# Mutating a minibinder against an enoyl-CoA hydratase/isomerase

The target is an enoyl-CoA hydratase/isomerase from Pseudomonadota.

Target sequence: MRALANATVTIVAAVNGKAVGIGTTMLLHCDHVLLADDAQLITPFVNLALVPEAASSYLLPLTIGHVKAFEMFALGDPVDAATAVSWGVANRVVPAATLREEAQHVAERFASKPVGSLTAMKRLMRDAARITDQVNSERFIFRKRLKSAEAKEAFAAFADKRKPDFTKISG

Starting binder: SLEEVADEIVEIFRERFEELGELSRVYVYLVYRDDQPNLLIMDISDEDESEDYEEEVLSDGRVRVVRLPDR

Folding the sequences together gives this model.
Amino acid sequence: MRALANATVTIVAAVNGKAVGIGTTMLLHCDHVLLADDAQLITPFVNLALVPEAASSYLLPLTIGHVKAFEMFALGDPVDAATAVSWGVANRVVPAATLREEAQHVAERFASKPVGSLTAMKRLMRDAARITDQVNSERFIFRKRLKSAEAKEAFAAFADKRKPDFTKISG
Amino acid sequence: SLEEVADEIVEIFRERFEELGELSRVYVYLVYRDDQPNLLIMDISDEDESEDYEEEVLSDGRVRVVRLPDR
Repeated sequence: MRALANATVTIVAAVNGKAVGIGTTMLLHCDHVLLADDAQLITPFVNLALVPEAASSYLLPLTIGHVKAFEMFALGDPVDAATAVSWGVANRVVPAATLREEAQHVAERFASKPVGSLTAMKRLMRDAARITDQVNSERFIFRKRLKSAEAKEAFAAFADKRKPDFTKISG
Repeated sequence: SLEEVADEIVEIFRERFEELGELSRVYVYLVYRDDQPNLLIMDISDEDESEDYEEEVLSDGRVRVVRLPDR
């Protein structure tokens, strides 16, 4: 995460279909995000008794506000492309058939701009130290959650194709 | 550098695949202008589009594909 947190290169993301876990939280490190009309953003961390990653516990509330971020993380319900745009997680919804072409087109527009200015501007907009600190906090907790009784139940339920039961587990 | 960022993105997705069996795939393209890397395009998909290539240069945008998780 260190190189990504400090990155001043312009990053354009194009999402087709389901973006799950890191596939969604990585978008918070991108500078322009295009979603195919069928795209869904899914953050399953809490459903697996884990915690968010990639500094998303800081970046997602920063982007969409606490209450929407809490719901998205806690419930893990898919966020459709139009909703993601309305919340400011993405720039545009485009037809899936033209997604790659649209991504290339916008990338070429950025490439025609003064790279020194884009670099300096992104450095001003991104708090790399804060992002790095959050990643470290998340990673420590995430590895502890992986060993928890709740995570064991969540993964077992997933493997067994059943609903997990957390009501008799102390954490 | 841009290459370090691209490599880190791919490694993060690979690590998550090893830990959790992530469904999302990532392809990272390096866009060059006059033989200098300029920006990244990141394609994220739930379909397995990975192939056994280490690097690919596409069109005059000089996009480079970085291989997805090692199997």

All structures here are computed, and each mutation's effect comes from comparing predicted interfaces rather than from measurement.

## 1. I41P

The first candidate makes I41P in the binder's second strand, and the predicted effect is strongly negative. In the parent, here the starting binder, I41 rests against target helix residues A103, Q104 and A107, while its neighbours hydrogen bond to a target strand. The candidate cannot be placed reliably. Proline lacks an amide hydrogen and restricts the backbone, so it probably distorts the strand.

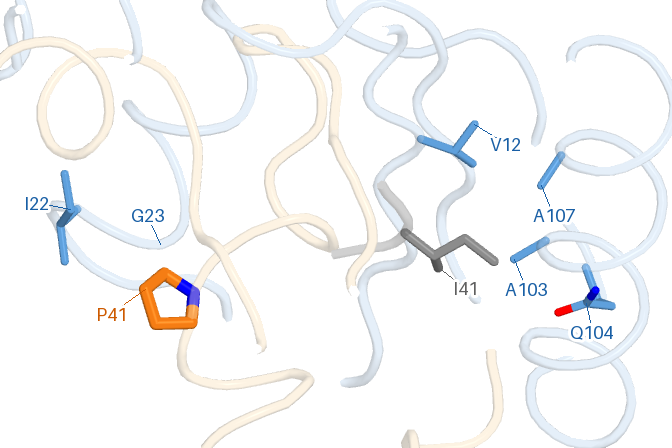
I41P overlaid on the parent's pose near target A103, Q104 and A107, with the old side chain gray, the new one orange and target residues blue. Here and below, any dashes link polar atoms that lie close in one sampled model; the discussion ignores those that don't recur across predictions.

## 2. F13D and I41S

Together, F13D and I41S have a large negative predicted effect. The parent's F13, on the first helix, covers target I22, G23 and M26, and I41 meets the helix around A103. With both made small and polar, no dependable binding arrangement emerges. Losing hydrophobic surface is the likely cause, though either mutation could dominate.

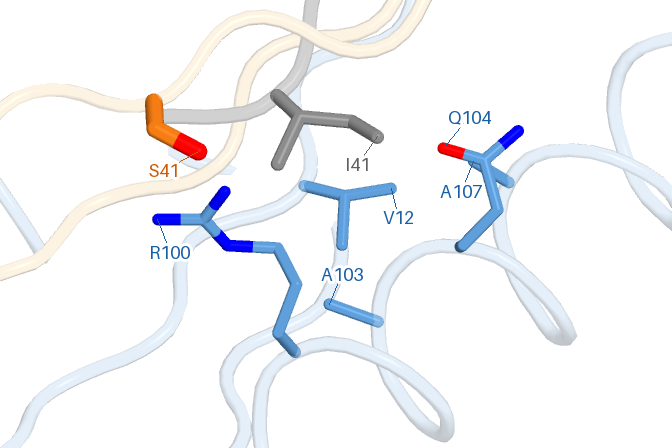
I41S overlaid on the parent's pose, beside target V12, A103, Q104 and A107.

## 3. L20M

For L20M, on the binder's first helix, the predicted effect is neutral. Leucine contacts target F155, and the longer, flexible methionine also reaches L50. The additional nonpolar contact brings no evident advantage, and the parent stays.

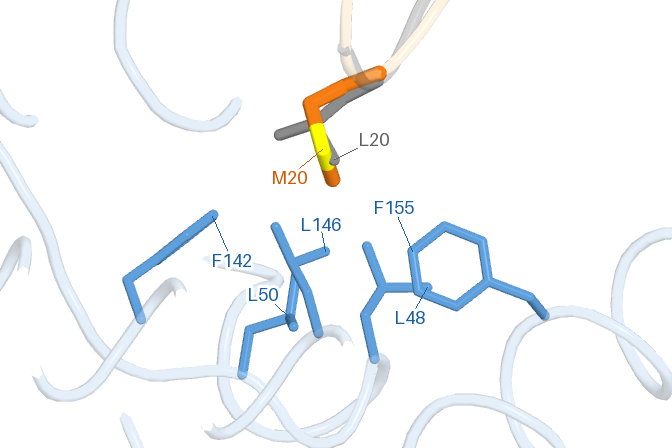
L20M with target L50, F142, L146 and F155.

## 4. I44H

I44H has a sharply negative predicted effect. In the parent, this strand residue forms backbone hydrogen bonds with target A14 and N16 and sets its side chain against G23. The candidate's placement is too uncertain to interpret. A rigid, polar imidazole probably fits poorly so close to the target's backbone.

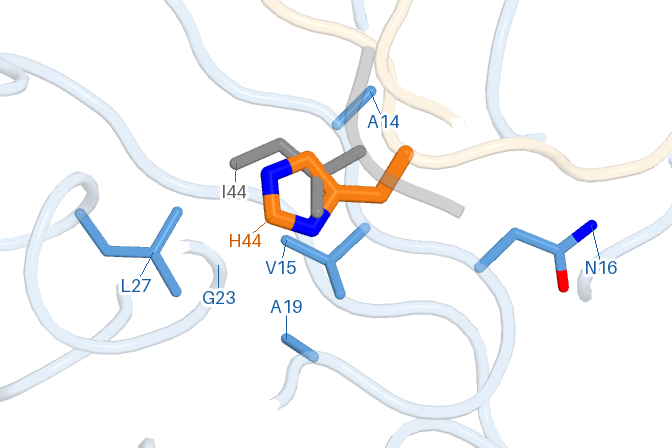
I44H with target A14, N16, A19 and G23.

## 5. D43V

With D43V, the predicted effect is positive, and this candidate becomes the parent. The aspartate forms a salt bridge with target R100, whereas valine only grazes A14. Around it, however, binder D46 gains a backbone hydrogen bond with target N16, binder E49 also bonds to N16, and binder M42 reaches target I11. Valine favors strand geometry much more than aspartate does, so a better-formed strand may outweigh the lost charge pair.

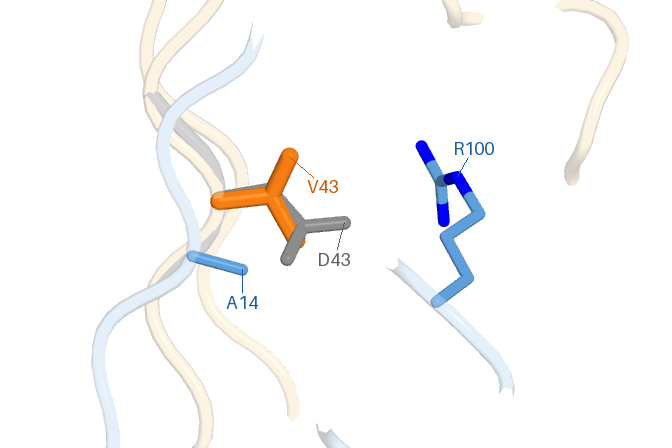
D43V with target A14 and R100.

## 6. D52Y

The predicted effect of D52Y, in a binder loop, is neutral. The parent's salt bridge to target R100 gives way to a tyrosine lying against the same arginine. Arginine can partner both carboxylates and aromatic rings, which may make this an even trade. The parent keeps D52.

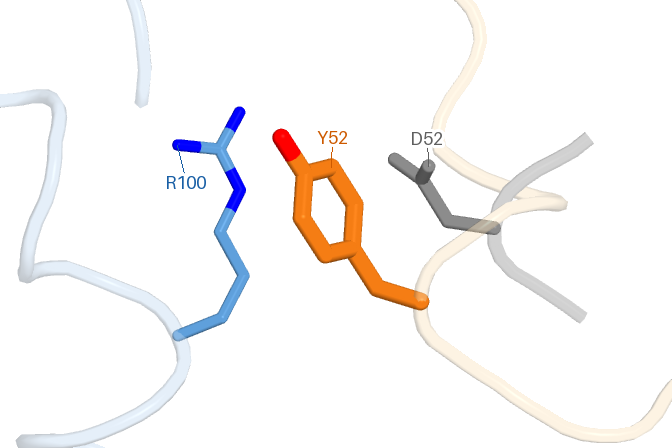
D52Y beside target R100.

## 7. E19L and I44T

Combining E19L with I44T gives a negative predicted effect. On the binder's helix, E19 only brushes target F142, while leucine engages F142 and L146. On the strand, threonine hydrogen bonds to target N16 but loses isoleucine's backbone pairing with A14 and its contact with G23.

The binder also shifts, with its L39 losing side-chain contact with target T10 and A107. A polar group at 44 is a plausible culprit, but the two mutations are not separated.

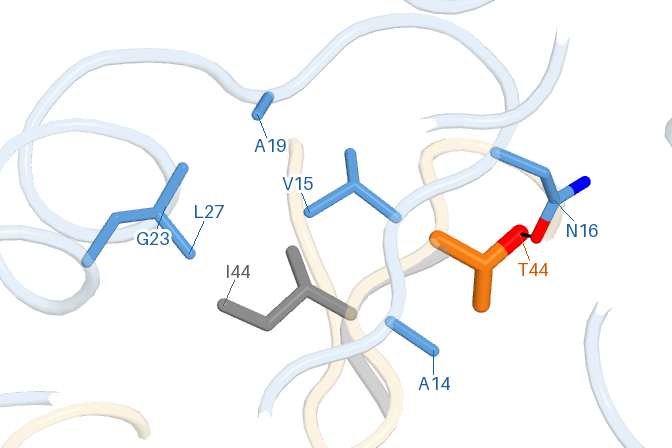
I44T with target A14, N16, A19 and G23.

## 8. S24T and L39V

S24T and L39V produce a neutral predicted effect, leaving the parent in place. In the binder's loop, S24 hydrogen bonds to the backbone of target V20, while threonine merely skims that region. On the strand, valine retains leucine's contacts with target T10, A107, F110 and A111, suggesting that a shorter aliphatic side chain can cover this patch.

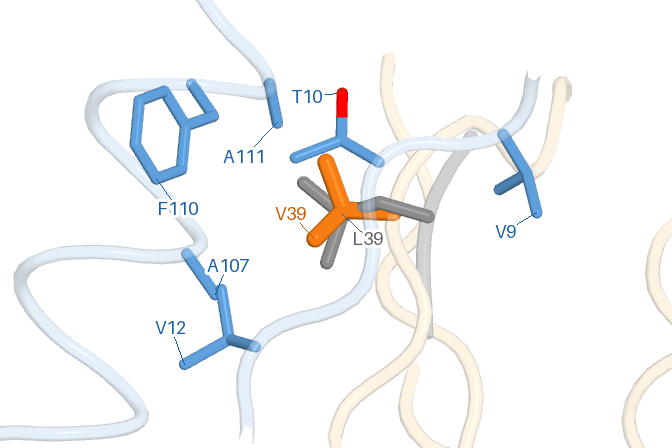
L39V with target T10, A107, F110 and A111.

## 9. L20I

L20I is tried next, and its predicted effect is neutral. The current parent's leucine touches target F142 and F155, while isoleucine keeps only F155. Taken with L20M, this suggests that the site is undemanding about hydrophobic shape. Leucine stays.

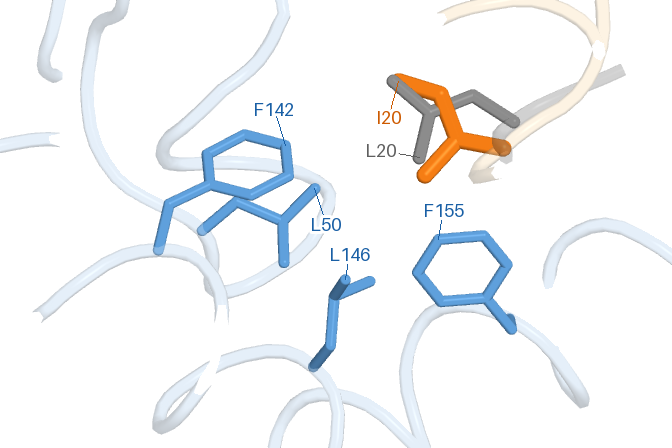
L20I with target F142, L146 and F155.

## 10. E47K and V63A

For E47K with V63A, the predicted effect is negligible, and neither is kept. Binder loop residue 47 only grazes target N16 with either charge, though lysine also approaches target D38. Position 63, on the fourth strand, has no consistent target contact before or after. Both seem too peripheral to matter much.

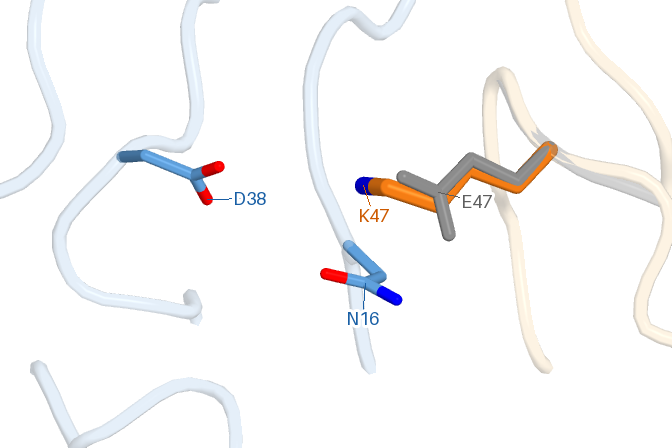
E47K with target N16 and D38.

## 11. F13Y

F13Y carries a negative predicted effect. Phenylalanine sits against target I22, G23 and M26, and tyrosine retains I22 and G23 but loses M26. Binder M42 also loses target I11. The added hydroxyl is probably hard to accommodate on this nonpolar surface, where it would shed water without an evident hydrogen-bond partner.

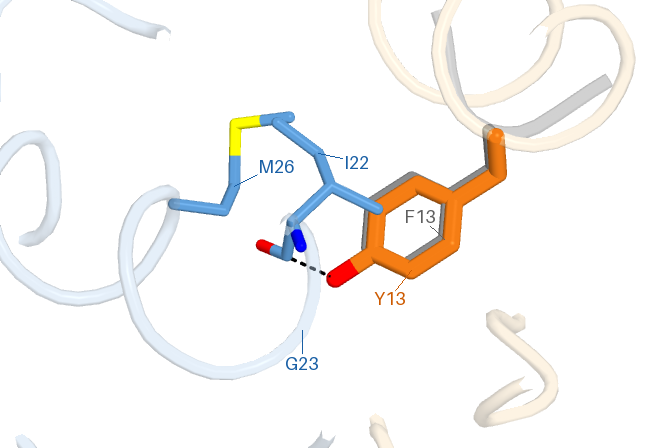
F13Y with target I22, G23 and M26.

## 12. I41L and M42L

Changing adjacent strand residues with I41L and M42L has a positive predicted effect, and both pass into the new parent. Position 41 keeps target A103 and exchanges Q104 and A107 for V12. Position 42 keeps I11 and M26, trades C30 for A13, and preserves its backbone bonds to V12 and A14.

Both side chains thus gain contact with the target's strand, which may tighten the pairing. Their individual contributions are unknown.

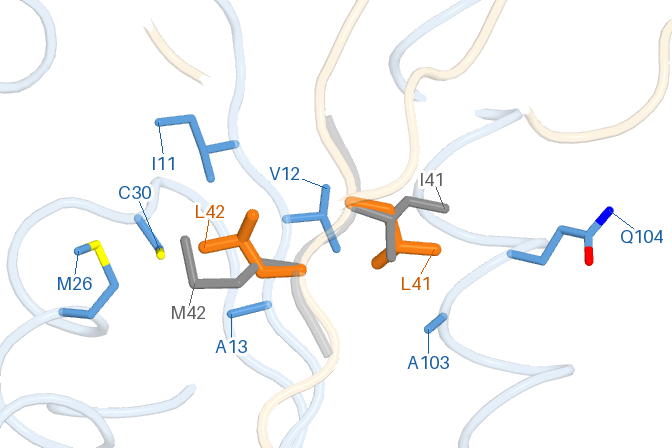
I41L and M42L with target I11, V12, A13, M26, C30 and A103.

## 13. I44V

I44V shortens a strand side chain, with a neutral predicted effect. Valine loses isoleucine's contact with target M26 but keeps G23 and the backbone bonds to A14 and N16. It resembles threonine in shape, so this supports the idea that polarity was the problem in candidate 7. The parent retains isoleucine.

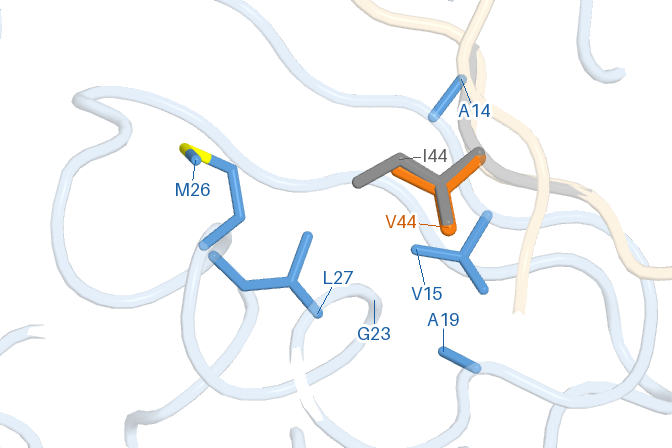
I44V with target A14, G23 and M26.

## 14. L23A and L39I

The predicted effect is neutral for L23A with L39I, and neither is carried forward. Alanine gives up the binder loop's side-chain contact with target V20. Isoleucine at 39 loses target A107 but still meets T10, F110 and A111. The lost contacts appear dispensable in this combination.

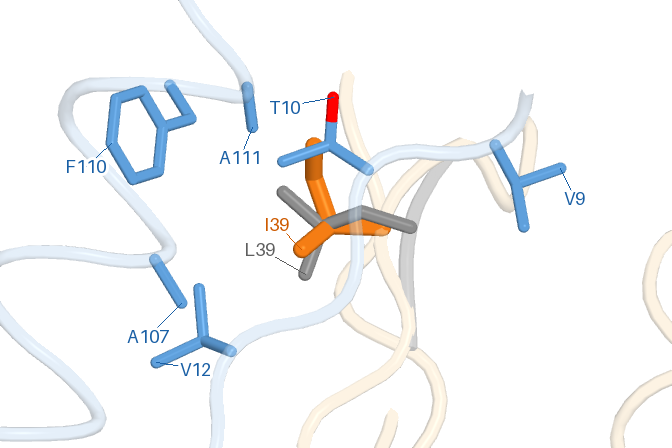
L39I with target T10, A107, F110 and A111.

## 15. L40S and L41A

L40S and L41A together have a strongly negative predicted effect. The parent's L40 contacts target I11 and pairs its backbone with T10 and V12, while L41 meets V12 and A103. In the candidate that pairing disappears, and both small residues sit loosely near V12, A103 and Q104. Binder V5 also loses target A3, and binder S24 loses its bond to target V20.

Serine and alanine can make the same backbone bonds as leucine, so the larger side chains probably help hold the strand in position.

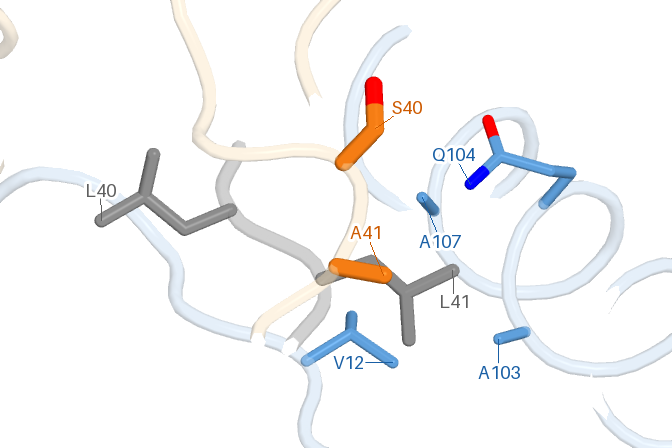
L40S and L41A near target V12, A103, Q104 and A107, with the parent overlaid on the new pose.

## 16. L2A and E49K

With L2A and E49K, the predicted effect is neutral and the parent stands. At the start of the binder's helix, alanine still reaches target V9, as leucine does. In the loop, lysine forfeits glutamate's salt bridge with target R100 and hydrogen bond to N16. Binder S45 and E47 now bond to N16, which may compensate.

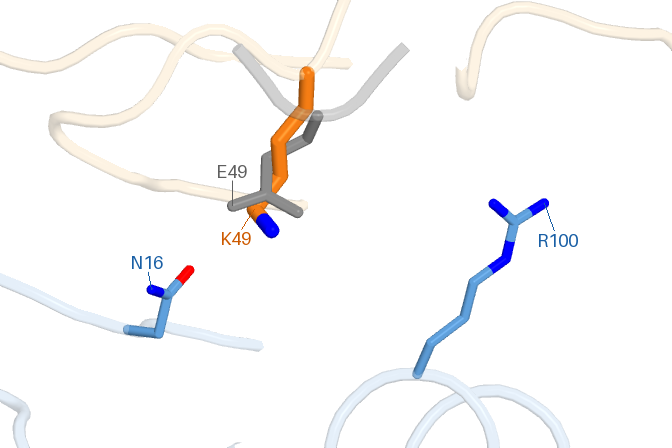
E49K with target N16 and R100.

## 17. R16W and D52Y

Introducing R16W and D52Y gives a neutral predicted effect, so neither is retained. On the binder's helix, arginine contacts target I22 and forms a salt bridge with E53. Tryptophan loses that charge pair but still touches both residues and adds F45 and F142. Tyrosine at 52 lies against target R100, which the current parent's aspartate hardly reaches. The new aromatic contacts may simply offset the lost salt bridge.

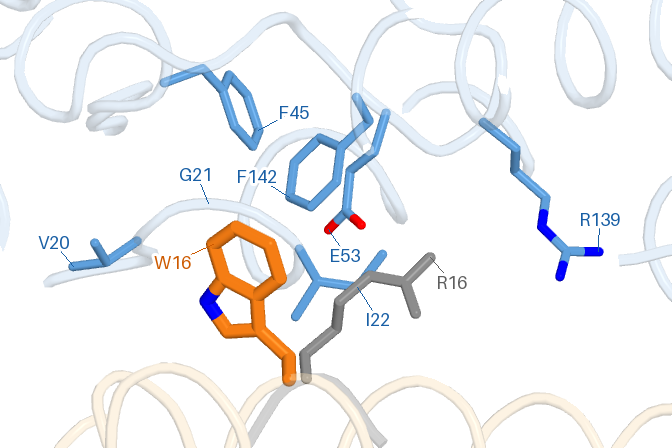
R16W with target I22, F45, E53 and F142.

## 18. L23P and L42I

L23P with L42I has a positive predicted effect, and both are kept. Proline preserves the binder loop's contact with target V20. Isoleucine at 42 loses target M26 but retains I11, A13 and the backbone bonds to V12 and A14. Binder E22 gains a hydrogen bond to the backbone of target I22, although it also lies near the like-charged target E53.

The contacts alone do not clearly explain the gain. Proline may stiffen the loop and isoleucine may favor the strand, but neither is tested alone.

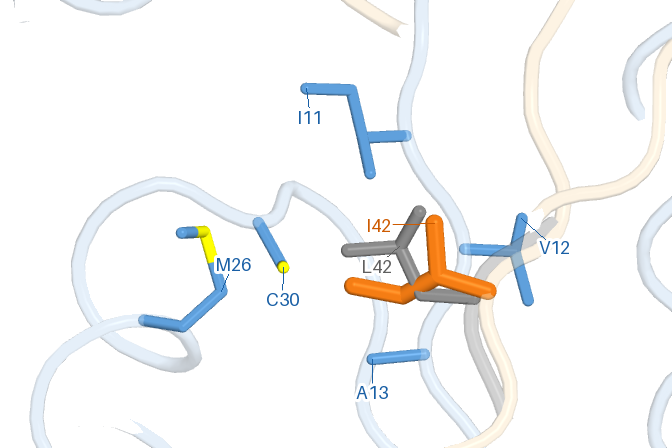
L42I with target I11, V12, A13 and M26.

## The final design

Candidate 18 is the best overall. It differs from the start by L23P, I41L, M42I and D43V, and its confidently modelled interface is predicted to be much better.

Final binder: SLEEVADEIVEIFRERFEELGEPSRVYVYLVYRDDQPNLLLIVISDEDESEDYEEEVLSDGRVRVVRLPDR

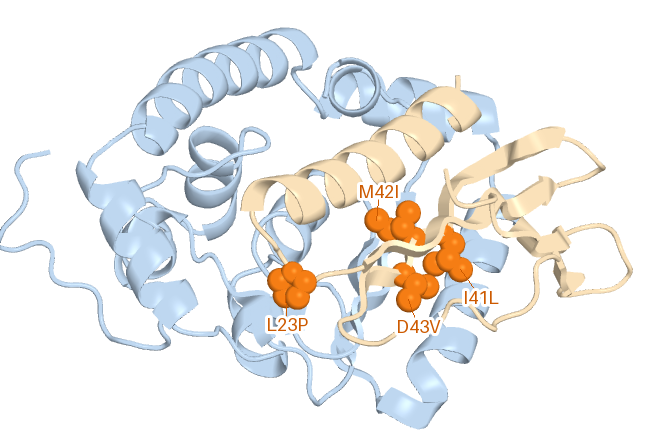
The final complex, with the target pale blue, the binder pale orange and the mutated side chains as orange spheres.

## What the target wants

The predictions favor a binder strand whose residues 40, 42, 44 and 46 pair with the target's backbone from T10 to N16. Its side chains do best when aliphatic: leucine at 40 and 41, isoleucine at 42, valine at 43, and isoleucine or valine at 44. Position 39 accepts any of the three against target F110 and A111. Avoid proline at 41, shrinking 40 and 41 together, and histidine or probably threonine at 44.

The binder's first helix supplies the other main surface, with V5, I9, I12 and F13 covering nonpolar target residues such as L4, V9, I22 and M26, and E8 bonding to the target's N-terminal backbone. Phenylalanine is favored over tyrosine at 13, while 20 accepts leucine, isoleucine or methionine. Proline at 23 is favored, at least alongside I42.

Salt bridges from binder positions 16, 43, 49 and 52 appear replaceable, and extra contacts around the edges bring little by themselves. The predictions chiefly favor a well-paired, hydrophobic strand beside a helix that keeps the target's I22 and M26 covered.